Changing a nanobody against a tetratricopeptide repeat protein

The target is a tetratricopeptide repeat protein from Actinomycetes.

Target sequence: MRKRALDLLKGTADRRVKAATWDAYGYAHHQLGQHQQATDCYRQTLELYRHLGERFGEAETLTRLGDSHHAADETAAARDTWQRALAILDDLGHPDAVQVRTTLNTLT

Starting nanobody, numbered sequentially: QVQLQESGGGLVQAGGSLRLSCAASGGTSSIRTMAWFRQAPGKAREFAAGIEWNGDSTDYEDSVKGRFTISRDNAKNTMYLQMNSLKPEDTAVYYCAASPRSGYGGFEIIPLYHYWGKGTQVTVSS

Modelled complex:
Amino acid sequence: MRKRALDLLKGTADRRVKAATWDAYGYAHHQLGQHQQATDCYRQTLELYRHLGERFGEAETLTRLGDSHHAADETAAARDTWQRALAILDDLGHPDAVQVRTTLNTLT
Amino acid sequence: QVQLQESGGGLVQAGGSLRLSCAASGGTSSIRTMAWFRQAPGKAREFAAGIEWNGDSTDYEDSVKGRFTISRDNAKNTMYLQMNSLKPEDTAVYYCAASPRSGYGGFEIIPLYHYWGKGTQVTVSS
Repeated sequence: MRKRALDLLKGTADRRVKAATWDAYGYAHHQLGQHQQATDCYRQTLELYRHLGERFGEAETLTRLGDSHHAADETAAARDTWQRALAILDDLGHPDAVQVRTTLNTLT
Repeated sequence: QVQLQESGGGLVQAGGSLRLSCAASGGTSSIRTMAWFRQAPGKAREFAAGIEWNGDSTDYEDSVKGRFTISRDNAKNTMYLQMNSLKPEDTAVYYCAASPRSGYGGFEIIPLYHYWGKGTQVTVSS
């Protein structure tokens, strides 16, 4: 039991490192204006956080993905992505919801 | 881009204290998390302490807990590490790190940090 629990914790930690790594690549691509590459990286991050059940990590990644869509003039995709982030943040009662809501309101 | 500058390192006797500073400049409004990492000769870089930039959350590596205190002064865009009861094992290069991401998944996760300083040497003599 104890060894199996430690093995599961190690696997979870490895996936968290991998998610952070994909996120860092996505952020770098976004800063360089390489929006398709950024969105590809952030989708990897999203899959890992969803698999881990890390709801705040998912929402933070969706916010960034929305930012990349917006920077690429993909307004409908940006709105949809930020709305998904907001839904998670509201469910969590997280104060980041305020900023995401403000961002969505500026699109109109 | 965010730039980080460490200061306050030096030579100190065991049992002594040092205070490190990390001044952030550039696009600092994007910073969500900052941390101190350290690297002893021949060892991997390891987490020492982390802090949420706009909240109250902090975390410490077990070996420094109770001896090190991380703090911040947002008006000066500066993070601090107060290091008390220093031991020879604390000898390392200390690096300041910053992230546009929260430390939610773990402050110790190195890829979380997108910006790094050049480091400041801390040497604790016996």

All structures and effects of sequence changes described here are computed predictions, not measurements.

Tighter or looser predicted binding after changing the binder's serine 102 to methionine and proline 111 to isoleucine? Ser102 touches target Phe56 and hydrogen-bonds to Glu60; Pro111 rests on target Val17, Ala20 and Thr21.

Result: Looser. No reliable pose emerges to explain why. The starting nanobody remains the parent sequence, the best design so far, on which each step builds.

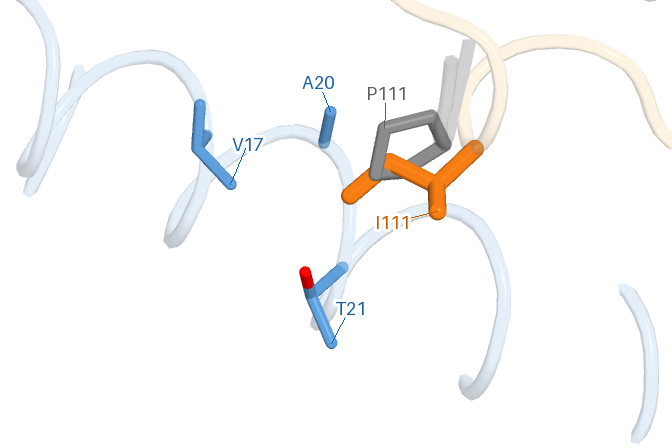
Proline 111 to isoleucine, with the old side chain gray, the new one orange, and target Val17, Ala20 and Thr21 blue. In every panel, a dashed line is a polar contact in that particular model; only those that persist from model to model count as bonds in the text.

Should I expect serine 102 to lysine and histidine 114 to tyrosine to boost binding? Ser102 meets target Phe56 and Glu60, while His114 lies against target Ala24 and Tyr27.

Result: No, expect a steep decline. The binder cannot be placed with confidence, leaving the cause unclear. Neither change stays.

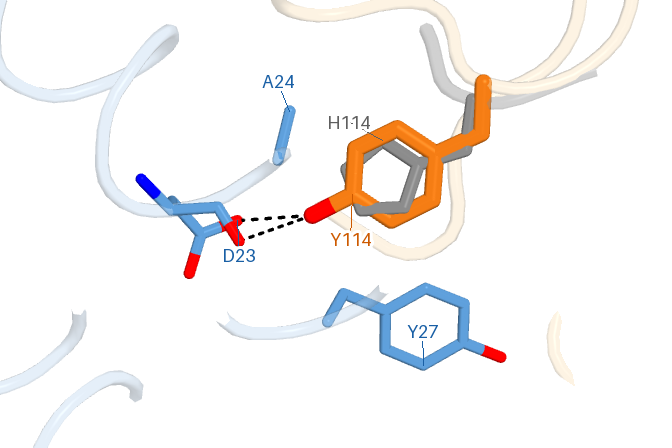
Histidine 114 to tyrosine, near target Asp23, Ala24 and Tyr27.

What is the expected affinity change for serine 102 to histidine alone, again beside target Phe56 and Glu60?

Result: An increase, making this the parent sequence. His102 keeps the Phe56 contact and a backbone hydrogen bond with Glu60, and adds a hydrogen bond to target Asp96. Binder Tyr104 gains one to target His94. The polar ring's longer reach plausibly outweighs the loss of binder Arg32's salt bridges.

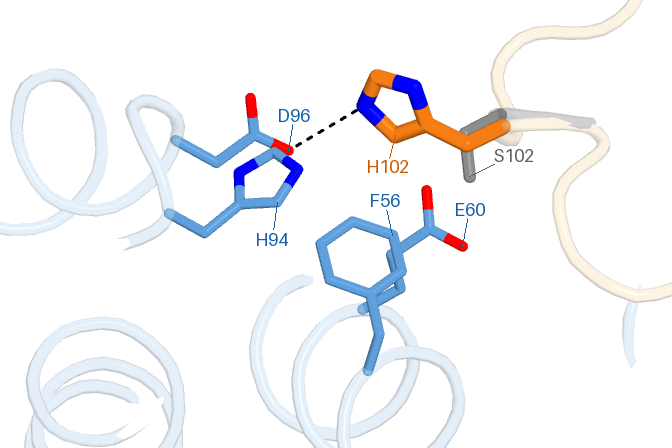
Serine 102 to histidine, among target Phe56, Glu60, His94 and Asp96.

Is binding modelled as tighter or looser after glycine 106 to aspartate and phenylalanine 107 to valine? Neither old residue touches the target steadily.

Result: Tighter, and both are carried forward. Asp106 forms a salt bridge with target Arg16, while Val107 makes no steady contact. The charge pair is the likelier cause, though it is not tested alone.

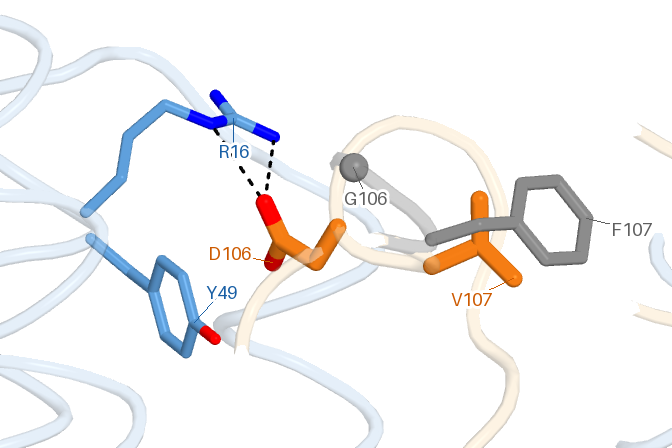
Glycine 106 to aspartate and phenylalanine 107 to valine, with target Arg16 and Tyr49.

Should I expect a boost from proline 100 to arginine and aspartate 106 to glutamate? Pro100 sits against target Tyr27, and Asp106 pairs with target Arg16.

Result: No, expect much weaker binding. There is no dependable pose to interpret, and both are dropped.

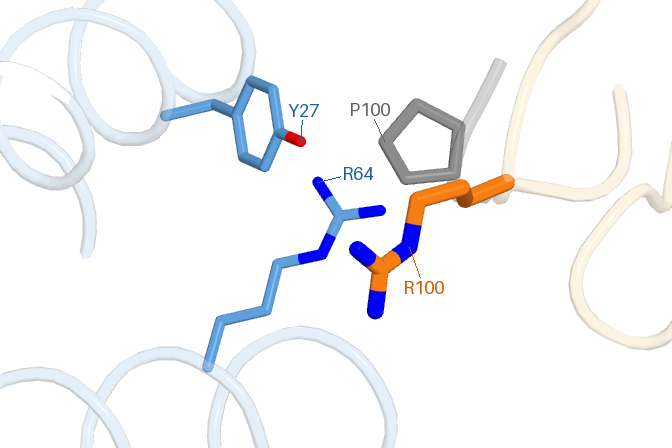
Proline 100 to arginine, near target Tyr27 and Arg64.

How is affinity expected to move with proline 100 to valine and glycine 105 to arginine? Pro100 contacts target Tyr27; Gly105 only grazes target Arg16.

Result: Sharply upward, and both join the parent sequence. Val100 still meets Tyr27, perhaps fitting its ring better or freeing the loop from proline's constraint. Arg105 forms a salt bridge with target Glu54 but lies against the similarly charged Arg16.

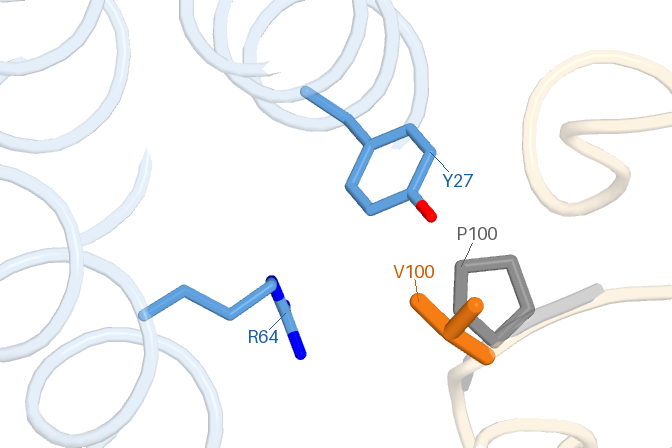
Proline 100 to valine, near target Tyr27 and Arg64.

Tighter or looser predicted binding after valine 100 to tyrosine and leucine 112 to phenylalanine? Val100 leans on target Tyr27, and Leu112 brushes target Ala20.

Result: Much looser, so neither is kept. Tyr100 reaches target Arg64 as well as Tyr27, while Phe112 still hardly meets Ala20. The rings may be too bulky, although the contacts do not establish this.

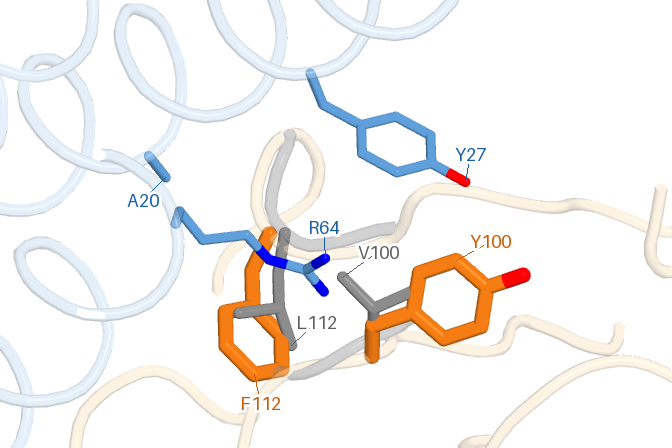
Valine 100 to tyrosine and leucine 112 to phenylalanine, with target Ala20, Tyr27 and Arg64.

Should I expect tyrosine 104 to lysine and valine 107 to leucine to strengthen binding? Tyr104 touches target Phe56 and hydrogen-bonds to His94; Val107 has no steady partner.

Result: No, expect a decline. Lys104 keeps Phe56 but loses the His94 bond, which may account for it, and Leu107 finds no lasting contact. The parent sequence stands.

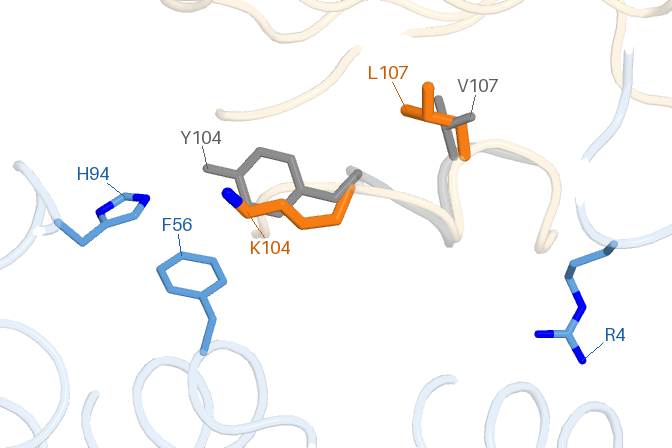
Tyrosine 104 to lysine and valine 107 to leucine, with target Arg4, Phe56 and His94.

What is the expected affinity change for valine 100 to leucine and histidine 102 to serine? Val100 touches target Tyr27; His102 engages target Phe56, Glu60, His94 and Asp96.

Result: A large decrease, and both are discarded. Leu100 retains Tyr27, but the short Ser102 misses His94 and Asp96, and binder Tyr104 loses its His94 bond. Those losses probably contribute.

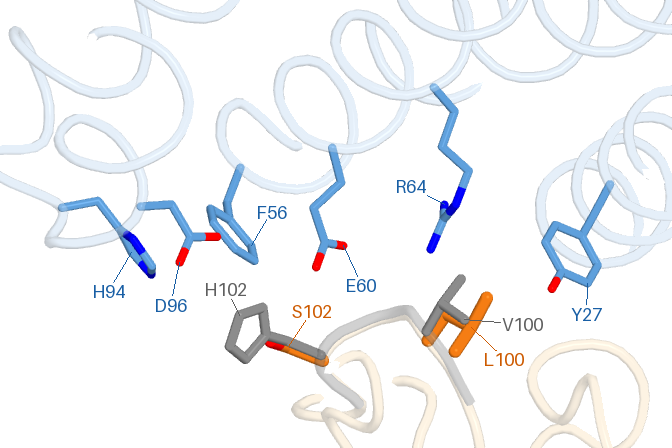
Valine 100 to leucine and histidine 102 to serine, with target Tyr27, Phe56, His94 and Asp96.

Is predicted binding tighter or looser after aspartate 59 to proline and arginine 105 to glycine? Asp59 has no steady contact; Arg105 meets target Glu54 and Arg16.

Result: Neither, really, so the parent sequence stays. Gly105 gives up the salt bridge but also the nearby like charge, effects that may cancel. This hints that Val100 supplies most of the gain from the step that introduced Arg105.

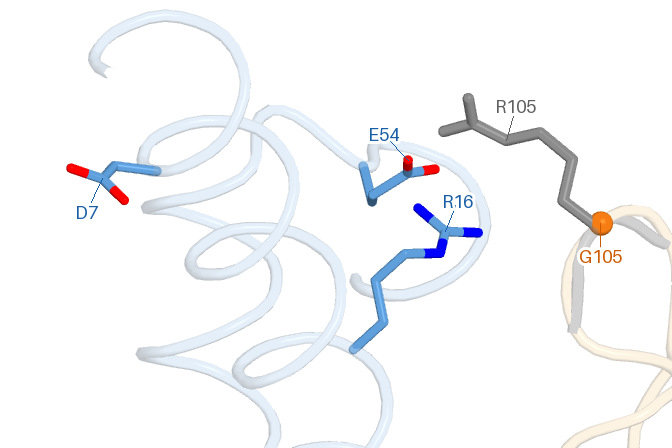
Arginine 105 to glycine, near target Asp7, Arg16 and Glu54.

Should I expect arginine 101 to lysine and leucine 112 to glycine to boost binding? Arg101 forms salt bridges with target Asp23 and Glu60 and hydrogen-bonds to Tyr49; Leu112 skims target Ala20.

Result: No, expect a large decline. The binder adopts a different pose in which Lys101 has no steady partner and Gly112 grazes target Val17. Lysine may be unable to span both acids as arginine's broad tip does. Neither change stays.

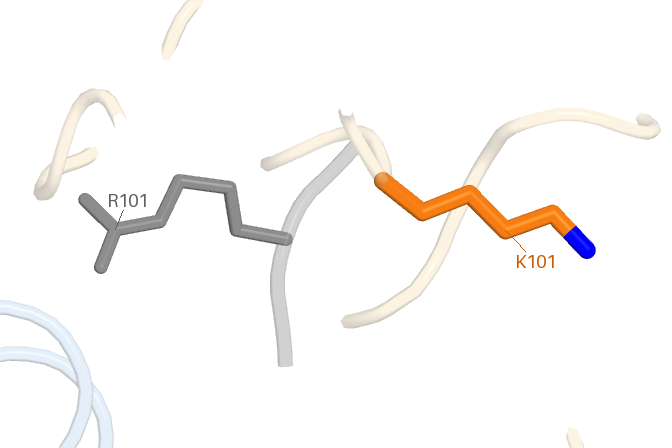
Arginine 101 to lysine, with the old binder laid onto the new pose and no target residue close enough to draw.

What should happen to predicted affinity with arginine 101 to valine and aspartate 106 to threonine? Arg101 pairs with target Asp23 and Glu60, and Asp106 with target Arg16.

Result: A large decrease, so both are dropped. The pose shifts, placing Val101 on target Ala20, Asp23 and Ala24, and Thr106 on target Val17. Binder His102 loses its hydrogen bonds, suggesting that the salt bridges help position the loop.

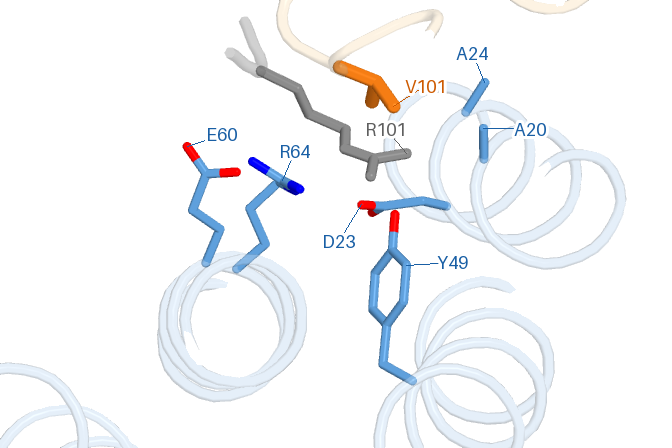
Arginine 101 to valine, among target Ala20, Asp23, Ala24 and Glu60.

Tighter or looser modelled binding after arginine 101 to glutamate and aspartate 106 to tryptophan? The old residues make those same salt bridges to target Asp23, Glu60 and Arg16.

Result: Far looser, and neither is kept. No trustworthy pose is available, but glutamate would plausibly be repelled by the two target acids.

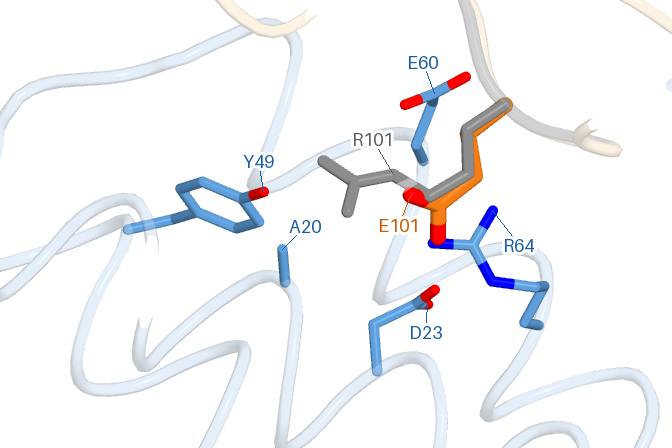
Arginine 101 to glutamate, laid onto the earlier design's pose beside target Asp23, Tyr49 and Glu60.

Should I expect a boost from tyrosine 104 to proline and arginine 105 to leucine? Tyr104 meets target Phe56 and His94; Arg105 meets target Arg16 and Glu54.

Result: No, expect binding to fall sharply. Pro104 loses both partners, and Leu105 keeps only Arg16. Since glycine appears tolerated at 105, proline is the likelier cause. The parent sequence is unchanged.

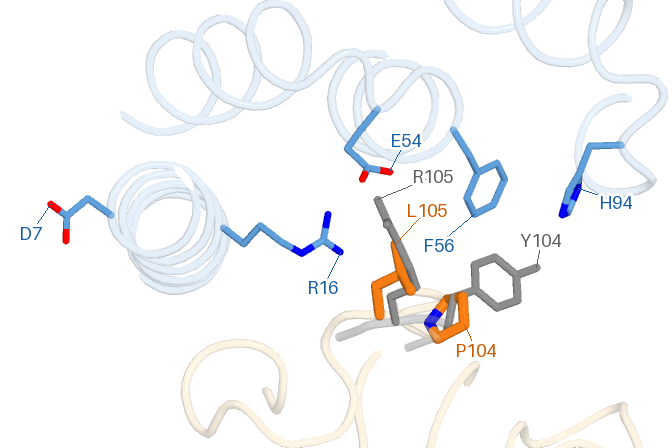
Tyrosine 104 to proline and arginine 105 to leucine, with target Arg16, Glu54, Phe56 and His94.

What is the expected affinity change for tyrosine 104 to glutamate and glutamate 108 to isoleucine? Tyr104 spans target Phe56 and His94; Glu108 lacks a steady contact.

Result: A decrease, and both are set aside. Glu104 touches Phe56, and Ile108 gains no partner. The missing His94 bond is again a plausible reason.

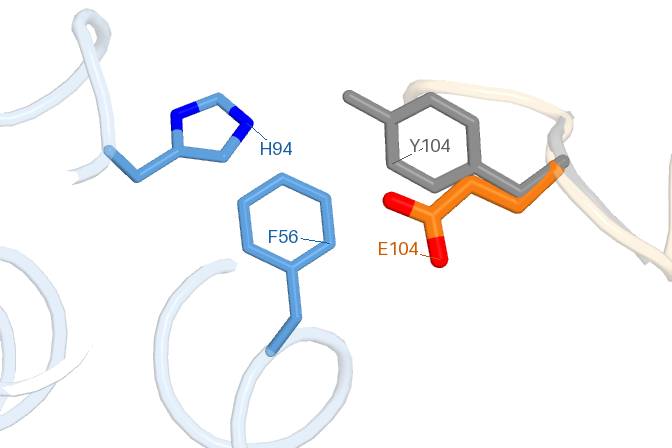
Tyrosine 104 to glutamate, beside target Phe56 and His94.

Tighter or looser predicted binding after valine 100 to lysine alone? Val100 rests against target Tyr27.

Result: Much looser, so valine stays. Lys100 touches Tyr27 and even hydrogen-bonds to it, so the contacts do not explain the drop. A long, charged side chain may be costly where a compact, nonpolar one fits.

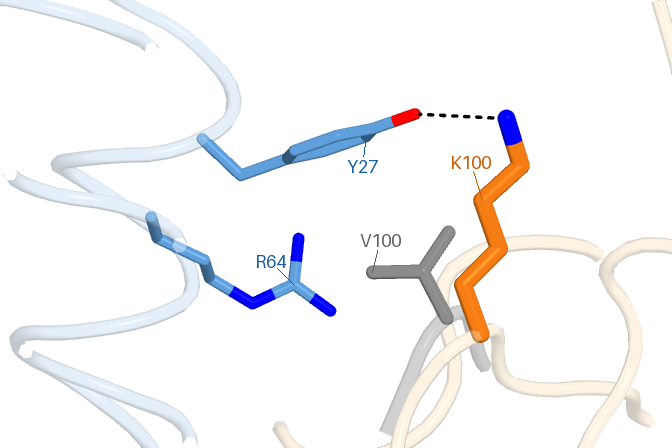
Valine 100 to lysine, near target Tyr27 and Arg64.

Should I expect tyrosine 115 to lysine to improve binding? Tyr115 lies against target Tyr27 and hydrogen-bonds to it.

Result: No, expect a decline. Lys115 has no steady contact, suggesting that the pairing of the two tyrosines is useful. Tyr115 is retained.

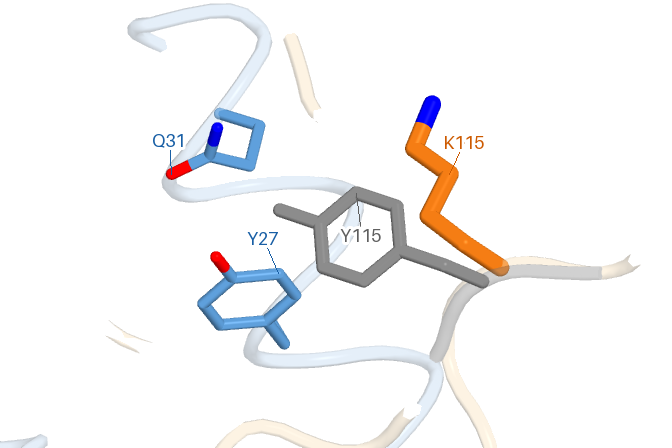
Tyrosine 115 to lysine, near target Tyr27 and Gln31.

How is affinity expected to respond to histidine 102 to serine and histidine 114 to tyrosine? His102 engages target Phe56, Glu60, His94 and Asp96; His114 hydrogen-bonds to target Asp23 and touches Tyr27.

Result: With a large decrease, so neither is kept. Tyr114 preserves its position's contacts, whereas Ser102 loses His94 and Asp96, and binder Tyr104 loses both partners. That points toward position 102, without clearing Tyr114.

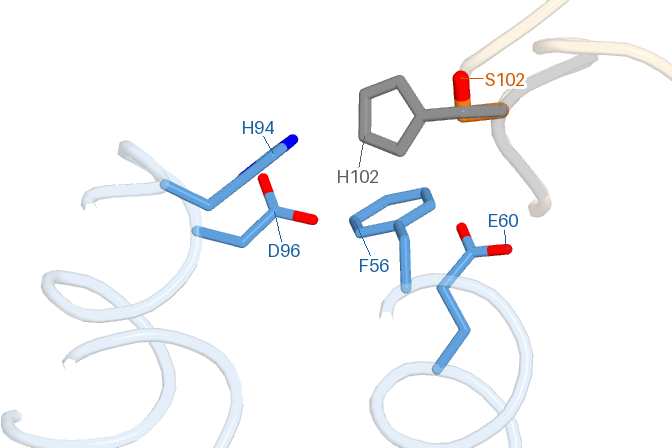
Histidine 102 to serine, among target Phe56, Glu60, His94 and Asp96.

Tighter or looser predicted binding after arginine 32 to lysine and proline 111 to glutamine? Arg32 scarcely reaches target Asp96; Pro111 sits on target Ala20 and Thr21.

Result: Neither, really, and the parent sequence stands. Gln111 keeps the same partners. Lys32 forms a salt bridge with Asp96, possibly offset by its closeness to the positive target Arg64.

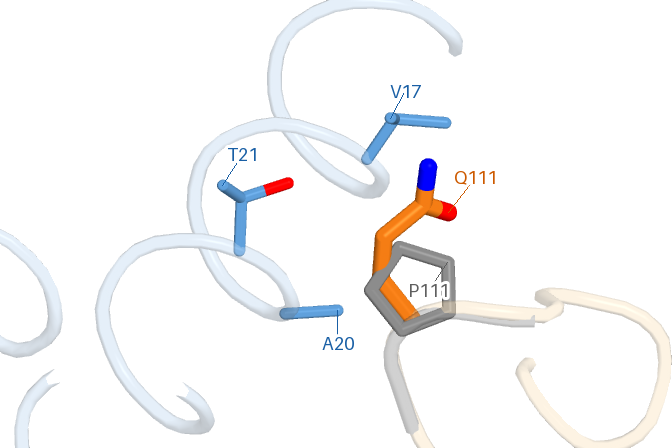
Proline 111 to glutamine, beside target Val17, Ala20 and Thr21.

The best design overall, predicted to bind far better than the start, carries Val100, His102, Arg105, Asp106 and Val107, all in the CDR3 loop.

Final sequence: QVQLQESGGGLVQAGGSLRLSCAASGGTSSIRTMAWFRQAPGKAREFAAGIEWNGDSTDYEDSVKGRFTISRDNAKNTMYLQMNSLKPEDTAVYYCAASVRHGYRDVEIIPLYHYWGKGTQVTVSS

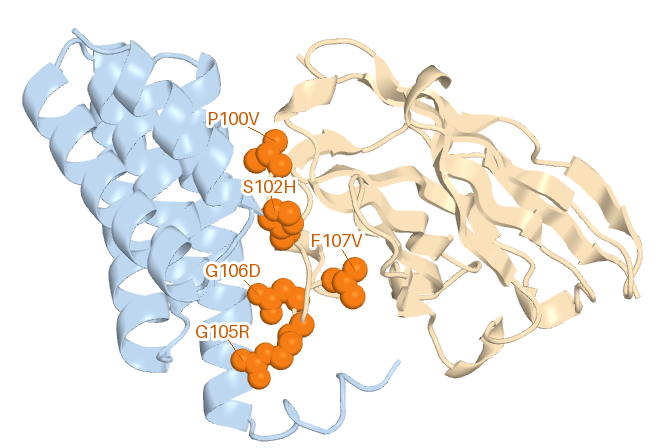
The final complex, with the target pale blue, the binder pale orange and side chains that differ from the start as orange spheres.

What does this target want from a binder? The predictions favor arginine at 101, bridging target Asp23 and Glu60, followed by rings that both pack and hydrogen-bond: histidine at 102 and tyrosine at 104, around target Phe56, His94 and Asp96. Against target Tyr27 they favor a compact valine at 100 and tyrosine at 115. Aspartate at 106 appears to suit target Arg16, while binder positions 32, 105 and 111 seem more forgiving.

The predictions argue against lysine at 100 or 115. With less certainty, because the changes come in pairs, they also argue against other large side chains at 100, shortening His102, and replacing Arg101, Tyr104 or Asp106.